Target, a DUF1540 domain-containing protein from Clostridioides mangenotii (possibly one domain of it): MSKINCNVTNCSYYDNNLCYAEKIYISGKSAKNSEGTNCSSFLEKEHYSRLTNNTNNGQTDLVCNVSYCEYNGEGDTCKLQNIQVEPKTEKPIMYSETYCGSYESRM

Starting design, a 94-residue minibinder: GDDEEEIDEEVEKFLKKIKKQMPKEKRDELEKYAKKFLKMIKKADLKSQSDYQEAATKFADKNDDVDDEITTGLIQVAPVYYALVKKAKAKKSQ

The site on the target includes a strand from K23 to Y25, the helical residues H47 and Y48, and loops bearing Y13, E22, S27 to K29, S40 to E44, N65 and M94 to S96. The starting binder meets it with K17 from helix 1, with Q49, S50 and Q53 from helix 3, and with one face of helix 4, from D68 to A83.

Every statement about binding here derives from a computed assessment of a predicted structure, and none from measurement. Each trial makes one mutation in the parent sequence, the best design up to that point, and is compared with it.

## Trial 1: K16N

K16N, in helix 1 of the binder, is predicted to be neutral. Neither lysine nor asparagine makes steady contact with the target, and the parent sequence keeps K16.

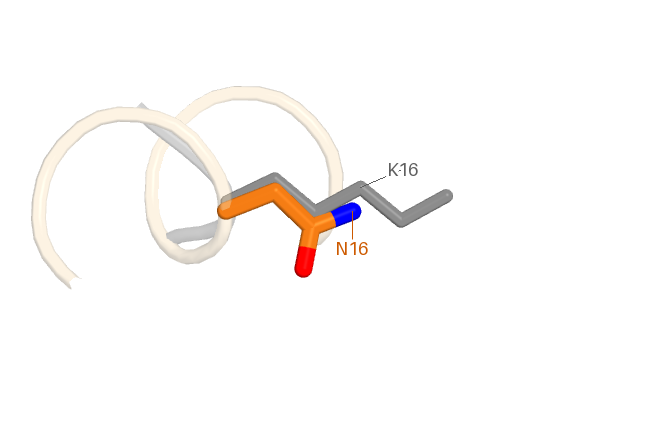
K16N, with the old side chain in gray and the new one in orange; target residues, blue in these close-ups, are too distant to appear. Dashes in these pictures mark polar contacts in a single prediction; the text follows the consensus of the predictions, so the two can differ.

## Trial 2: Q76E

Q76E, in helix 4, is predicted to impair binding severely. The glutamine hydrogen-bonds to the backbone of target S40 and F42 and packs against target S40 and Y95; with glutamate, the model finds no reliable binding mode. An amide can both donate and accept hydrogen bonds, whereas a carboxylate only accepts, so this site may need a donor or tolerate charge poorly. Q76 is retained.

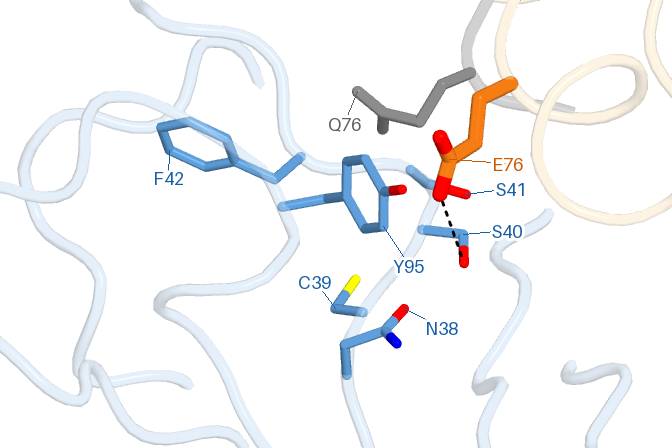
Q76E beside target residues N38 to F42 and Y95.

## Trial 3: S48A

S48A is predicted to be strongly deleterious and is discarded. The binder's loop residue S48 only grazes target E22, yet the alanine variant cannot be placed on the target with confidence. Contacts do not explain this. The serine may cap the start of helix 3, steadying the binder's Q49 and S50.

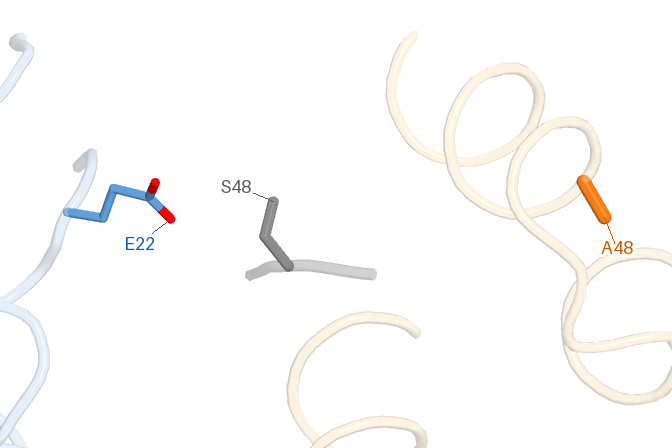
S48A near target E22, with the variant superimposed on the earlier design's pose.

## Trial 4: I75L

For I75L, in helix 4, the predicted effect is negligible. Both side chains pack against target Y25, suggesting that either aliphatic shape suits the aromatic ring. The parent sequence keeps isoleucine.

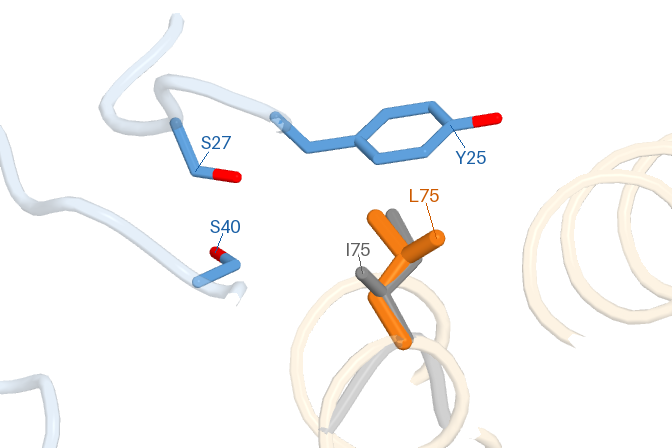
I75L with target Y25, S27 and S40.

## Trial 5: D68R

A large loss of binding is predicted for D68R, in helix 4. The aspartate packs against target K29 and hydrogen-bonds to its backbone and to target N65, while the arginine variant has no dependable pose. A long, positive side chain is probably a poor substitute for a compact acceptor beside a lysine. D68 stays.

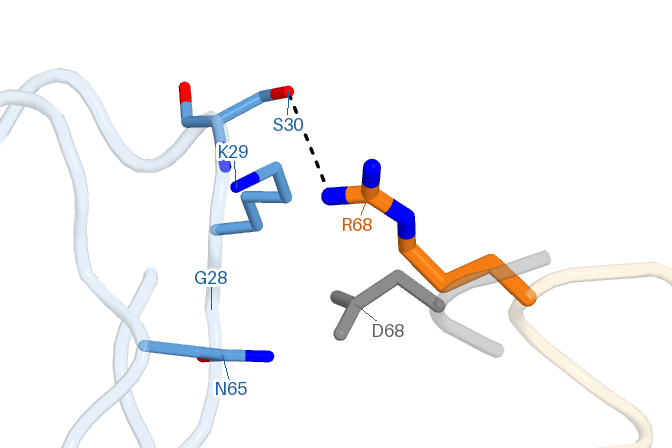
D68R with target G28, K29, S30 and N65.

## Trial 6: K39R

K39R, in helix 2, is predicted to leave binding essentially unchanged and is not adopted. Neither residue engages the target. A hydrogen bond appears elsewhere, between binder E10 and target H47, without evident benefit.

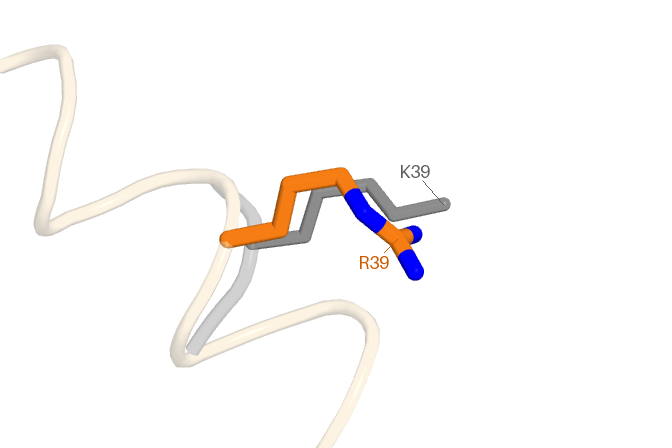
K39R, with no target residue near enough to be drawn.

## Trial 7: Q76N

Q76N is predicted to improve binding greatly. Asparagine preserves the hydrogen bonds to the backbone of target S40 and F42 and the packing on target Y95, though not the packing on S40. In helix 1, binder F14 now rests against target L43 and Y48, and binder K17 forms a salt bridge with target E44.

The shorter amide may let the binder settle closer while making the same hydrogen bonds. Together with Q76E, this suggests that an uncharged amide matters here and that its length tunes the fit. N76 enters the parent sequence.

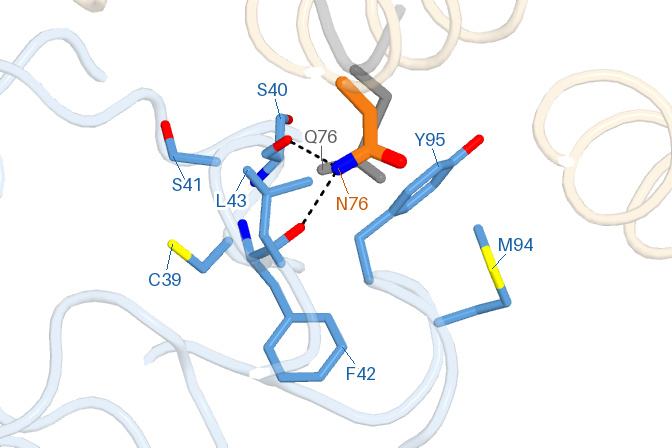
Q76N with target C39 to L43, M94 and Y95.

## Trial 8: D68G

D68G is predicted to be highly deleterious. Glycine gives up all of the aspartate's contacts with target K29 and N65, and binder T72 loses its hold on target S27. A new backbone hydrogen bond from binder Q49 to target E22 does not compensate. As with arginine, the acidic side chain is gone, and glycine may also loosen the helix. The mutation is rejected.

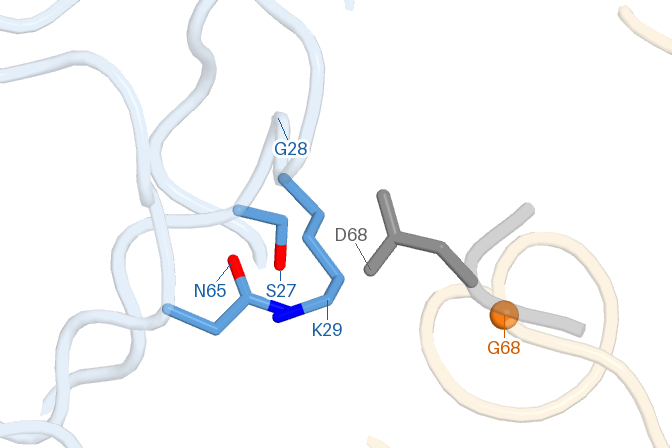
D68G with target S27, G28, K29 and N65.

## Trial 9: K86I

Little change in binding is predicted for K86I, late in helix 4. The lysine just brushes target N53, and isoleucine finds no steady partner. Elsewhere, binder F14 shifts from target L43 to M94, and binder S50 loses a backbone hydrogen bond to target E22. K86 remains.

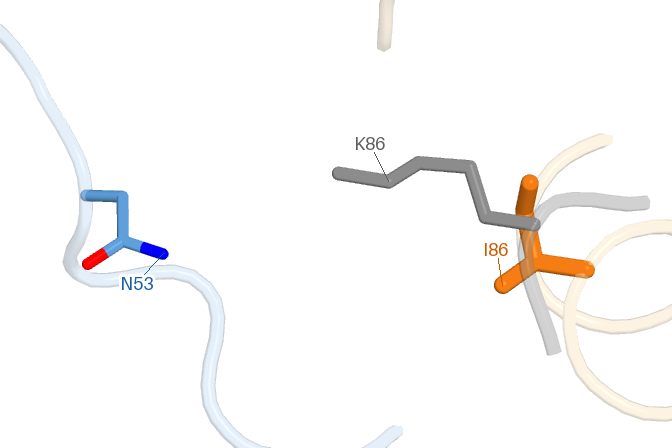
K86I near target N53.

## Trial 10: P79L

P79L, in helix 4, is predicted to be beneficial. In the parent sequence the proline makes only glancing contact with target Y13, whereas leucine packs against target S41 and L43. Binder Q49 gains packing and a backbone hydrogen bond with target E22, and binder D68 bonds to the backbone of target G28, although binder F14 leaves target L43 and Y48.

The larger hydrophobic side chain plausibly fills space that proline leaves open, and restoring a backbone NH may regularize the helix. L79 joins N76 in the parent sequence.

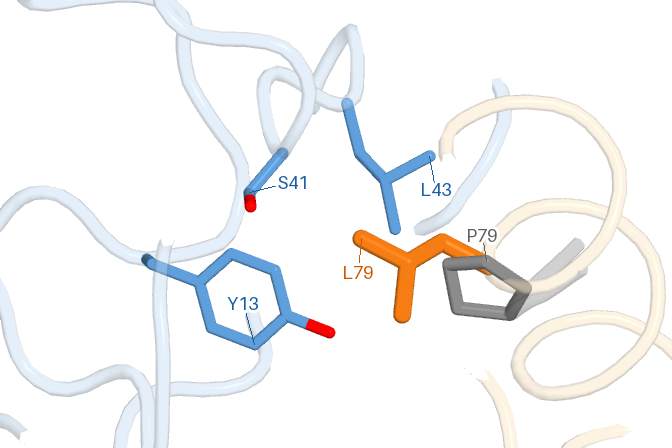
P79L with target Y13, S41 and L43.

## Trial 11: Q53H

Q53H, in helix 3, is predicted to impair binding. Glutamine packs on target Y25 and hydrogen-bonds to target S41 and the backbone of K23. Histidine packs along target K23, I24 and Y25 and bonds to the Y25 backbone, but forfeits both original hydrogen bonds. Binder E54 gains packing on target K23, while binder Q49 loses target Y13. Bridging the strand and the S41 loop seems more valuable than broader packing, and Q53 is kept.

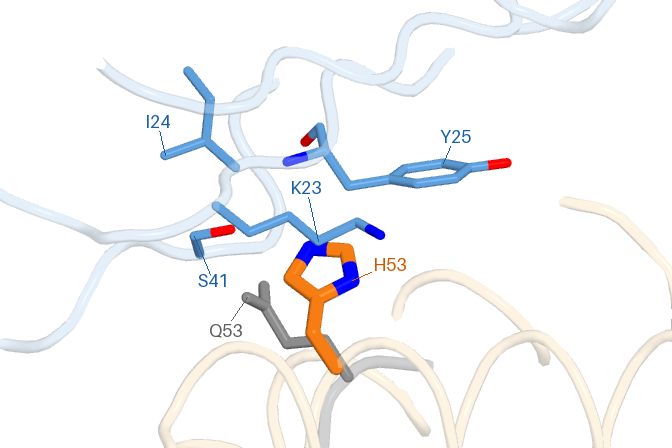
Q53H with target K23, I24, Y25 and S41.

## Trial 12: Q21M

The prediction for Q21M, in helix 1, is neutral. Glutamine skims target M94 and S96, and methionine packs against both as well as Y95. However, binder I18 loses its packing on M94, so one hydrophobic contact may simply replace another. The parent sequence is unchanged.

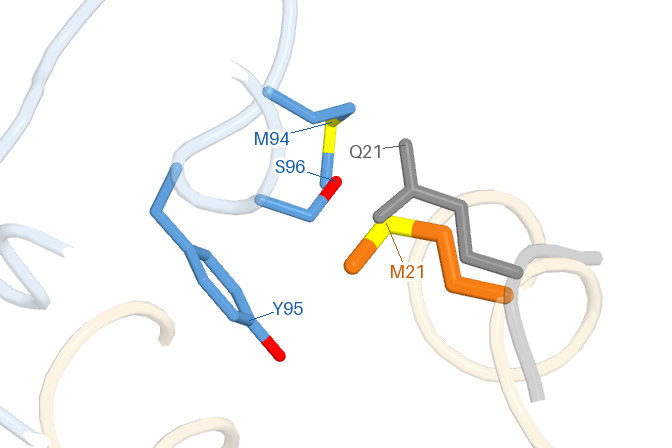
Q21M with target M94, Y95 and S96.

## Trial 13: Q49E

Q49E, in helix 3, is predicted to make no appreciable difference. Like glutamine, glutamate packs on target Y13 and E22 and bonds to the E22 backbone. It adds a hydrogen bond to Y13 and packing on target A21, but loses the bond to the target K23 backbone and the one from its own backbone to E22, as does binder S50 with E22. It also brings negative charge close to E22. Gains and losses appear to cancel, and Q49 stays.

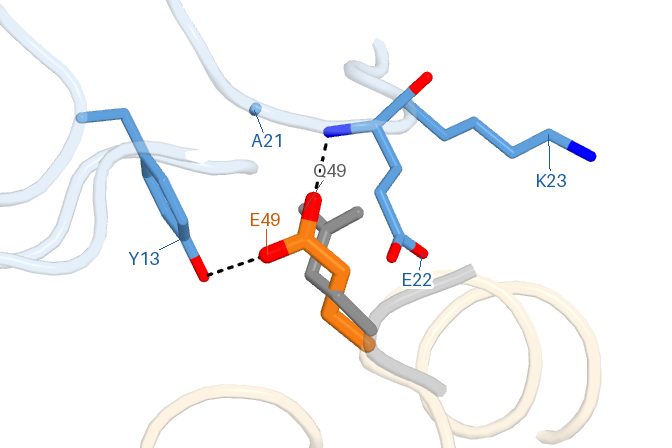
Q49E with target Y13, A21, E22 and K23.

## Trial 14: T72E

T72E, in helix 4, is predicted to be neutral. Threonine hydrogen-bonds to target S27 and packs on target S27, S40 and Y95. Glutamate still packs on S27 and Y95 but bonds instead to target N38 and the G28 backbone, and the backbone of binder G73 bonds to Y95.

Binder D68 meanwhile loses its hydrogen bonds to target G28, K29 and N65. The new carboxylate may take over its job of holding this loop, which would explain why the loss is tolerated here. T72 is retained.

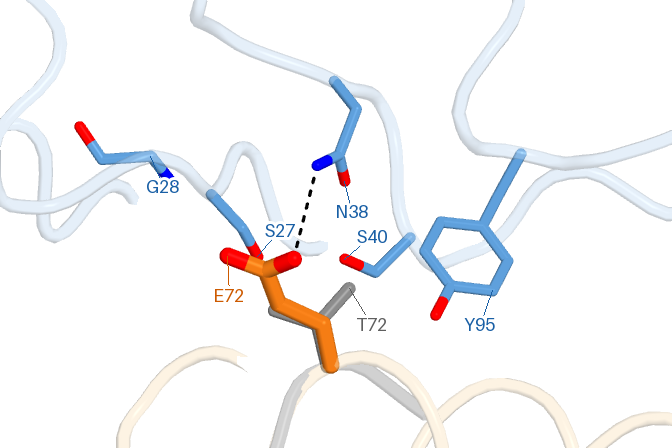
T72E with target S27, G28, N38, S40 and Y95.

## Trial 15: K86E

Reversing the charge with K86E has almost no predicted effect. Neither side chain holds a steady contact with the target, consistent with the tolerance of isoleucine here. The parent sequence keeps lysine.

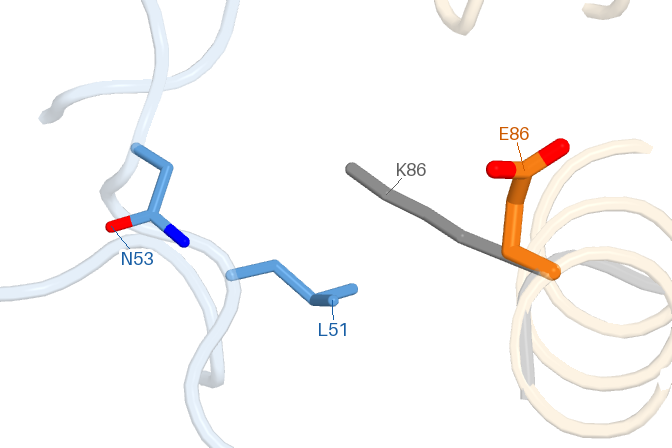
K86E near target L51 and N53.

## Trial 16: E54K

E54K, in helix 3, is predicted to be neutral and is not carried forward. The glutamate's salt bridge with target K23 disappears, and lysine makes only faint contact with target Y25. The ion pair apparently contributes little, as is common for those exposed to solvent.

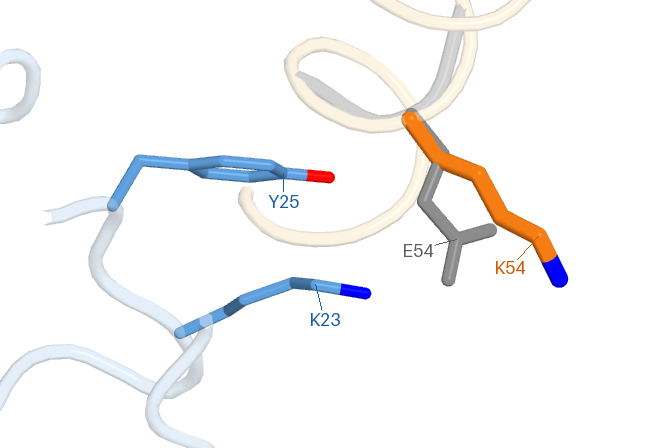
E54K with target K23 and Y25.

## Trial 17: K87S

With K87S, in helix 4, predicted binding stays much the same. Serine loses the lysine's marginal contact with target H47, and binder Q49 no longer packs on target Y13. Neither loss seems costly, and K87 remains.

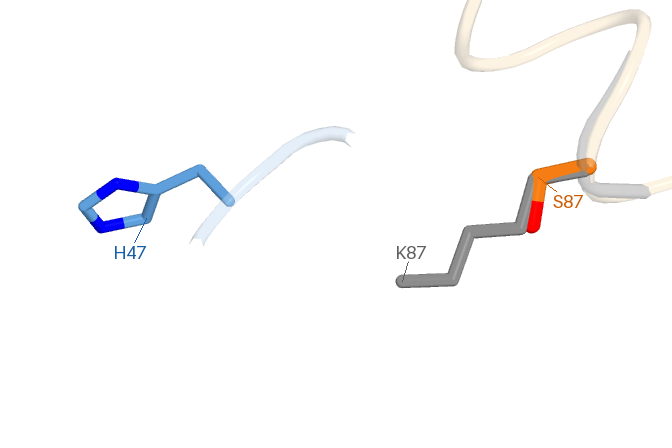
K87S near target H47.

## Trial 18: Q21E

Q21E is predicted neither to improve nor to impair binding. Glutamate packs on target M94 and hydrogen-bonds to target S96, both of which glutamine only skims. As with methionine, closer contact at this edge brings no clear return, so Q21 is kept.

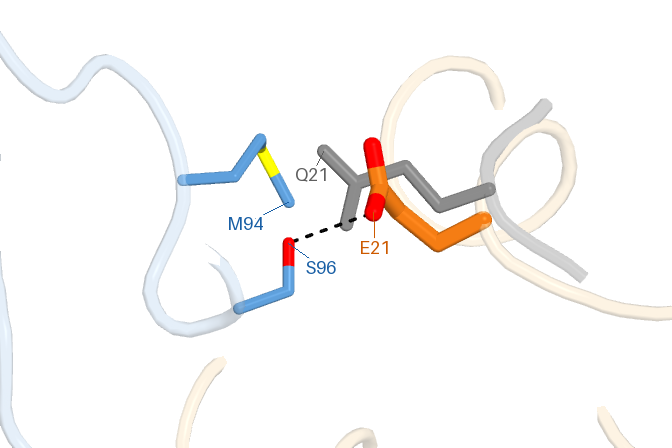
Q21E with target M94 and S96.

## Trial 19: E54H

E54H is predicted to be deleterious and is rejected. Histidine loses the salt bridge to target K23 and scarcely reaches target Y25, while binder Q49 loses its packing on target Y13. Yet the first loss is tolerated in E54K and the second in K87S. Their combination, or histidine's lower helix propensity, could be responsible, but the contacts do not settle the matter.

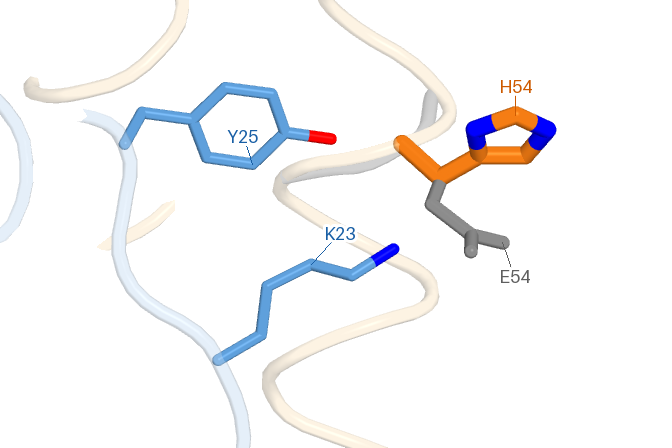
E54H with target K23 and Y25.

## The resulting design and its target

The best design overall carries Q76N and P79L. Its interface is modelled with confidence, and it is predicted to bind far better than the starting design.

Final design: GDDEEEIDEEVEKFLKKIKKQMPKEKRDELEKYAKKFLKMIKKADLKSQSDYQEAATKFADKNDDVDDEITTGLINVALVYYALVKKAKAKKSQ

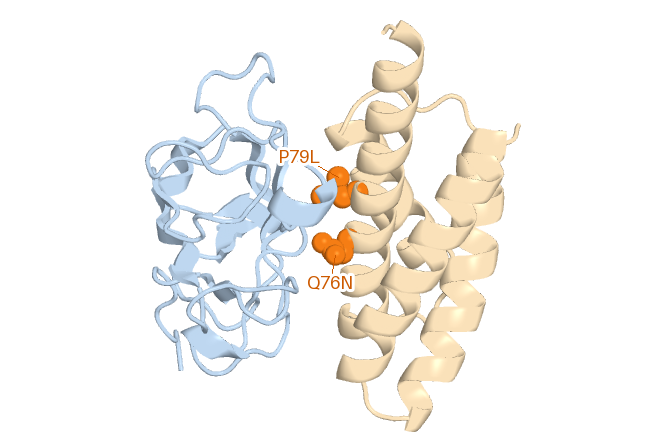
The final complex, with the target in pale blue, the binder in pale orange and the side chains that differ from the start as orange spheres.

The predictions favor a binder whose helix 4 pairs precise polar contacts with hydrophobic packing. Position 76 needs an uncharged amide, preferably asparagine, against the backbone of target S40 and F42. Position 79 does better with leucine than proline beside target S41 and L43, and position 75 accepts isoleucine or leucine against target Y25. Aspartate is favored at 68, facing target G28, K29 and N65, while 72 accepts threonine or glutamate beside target S27. In helix 3, glutamine at 53 links the target's strand to S41, and the serine just before the helix, at 48, should be preserved despite its slight contact.

Binder V80, A83 and L84 cover target Y48, and binder F14, K17 and I18 surround target M94, though these positions are untested. Binder positions 16, 21, 39, 49, 86 and 87 tolerate the substitutions tried without predicted gain, even where contacts are added. The changes to avoid, according to the predictions, are glutamate at 76, arginine or glycine at 68, alanine at 48, and histidine at 53 or 54.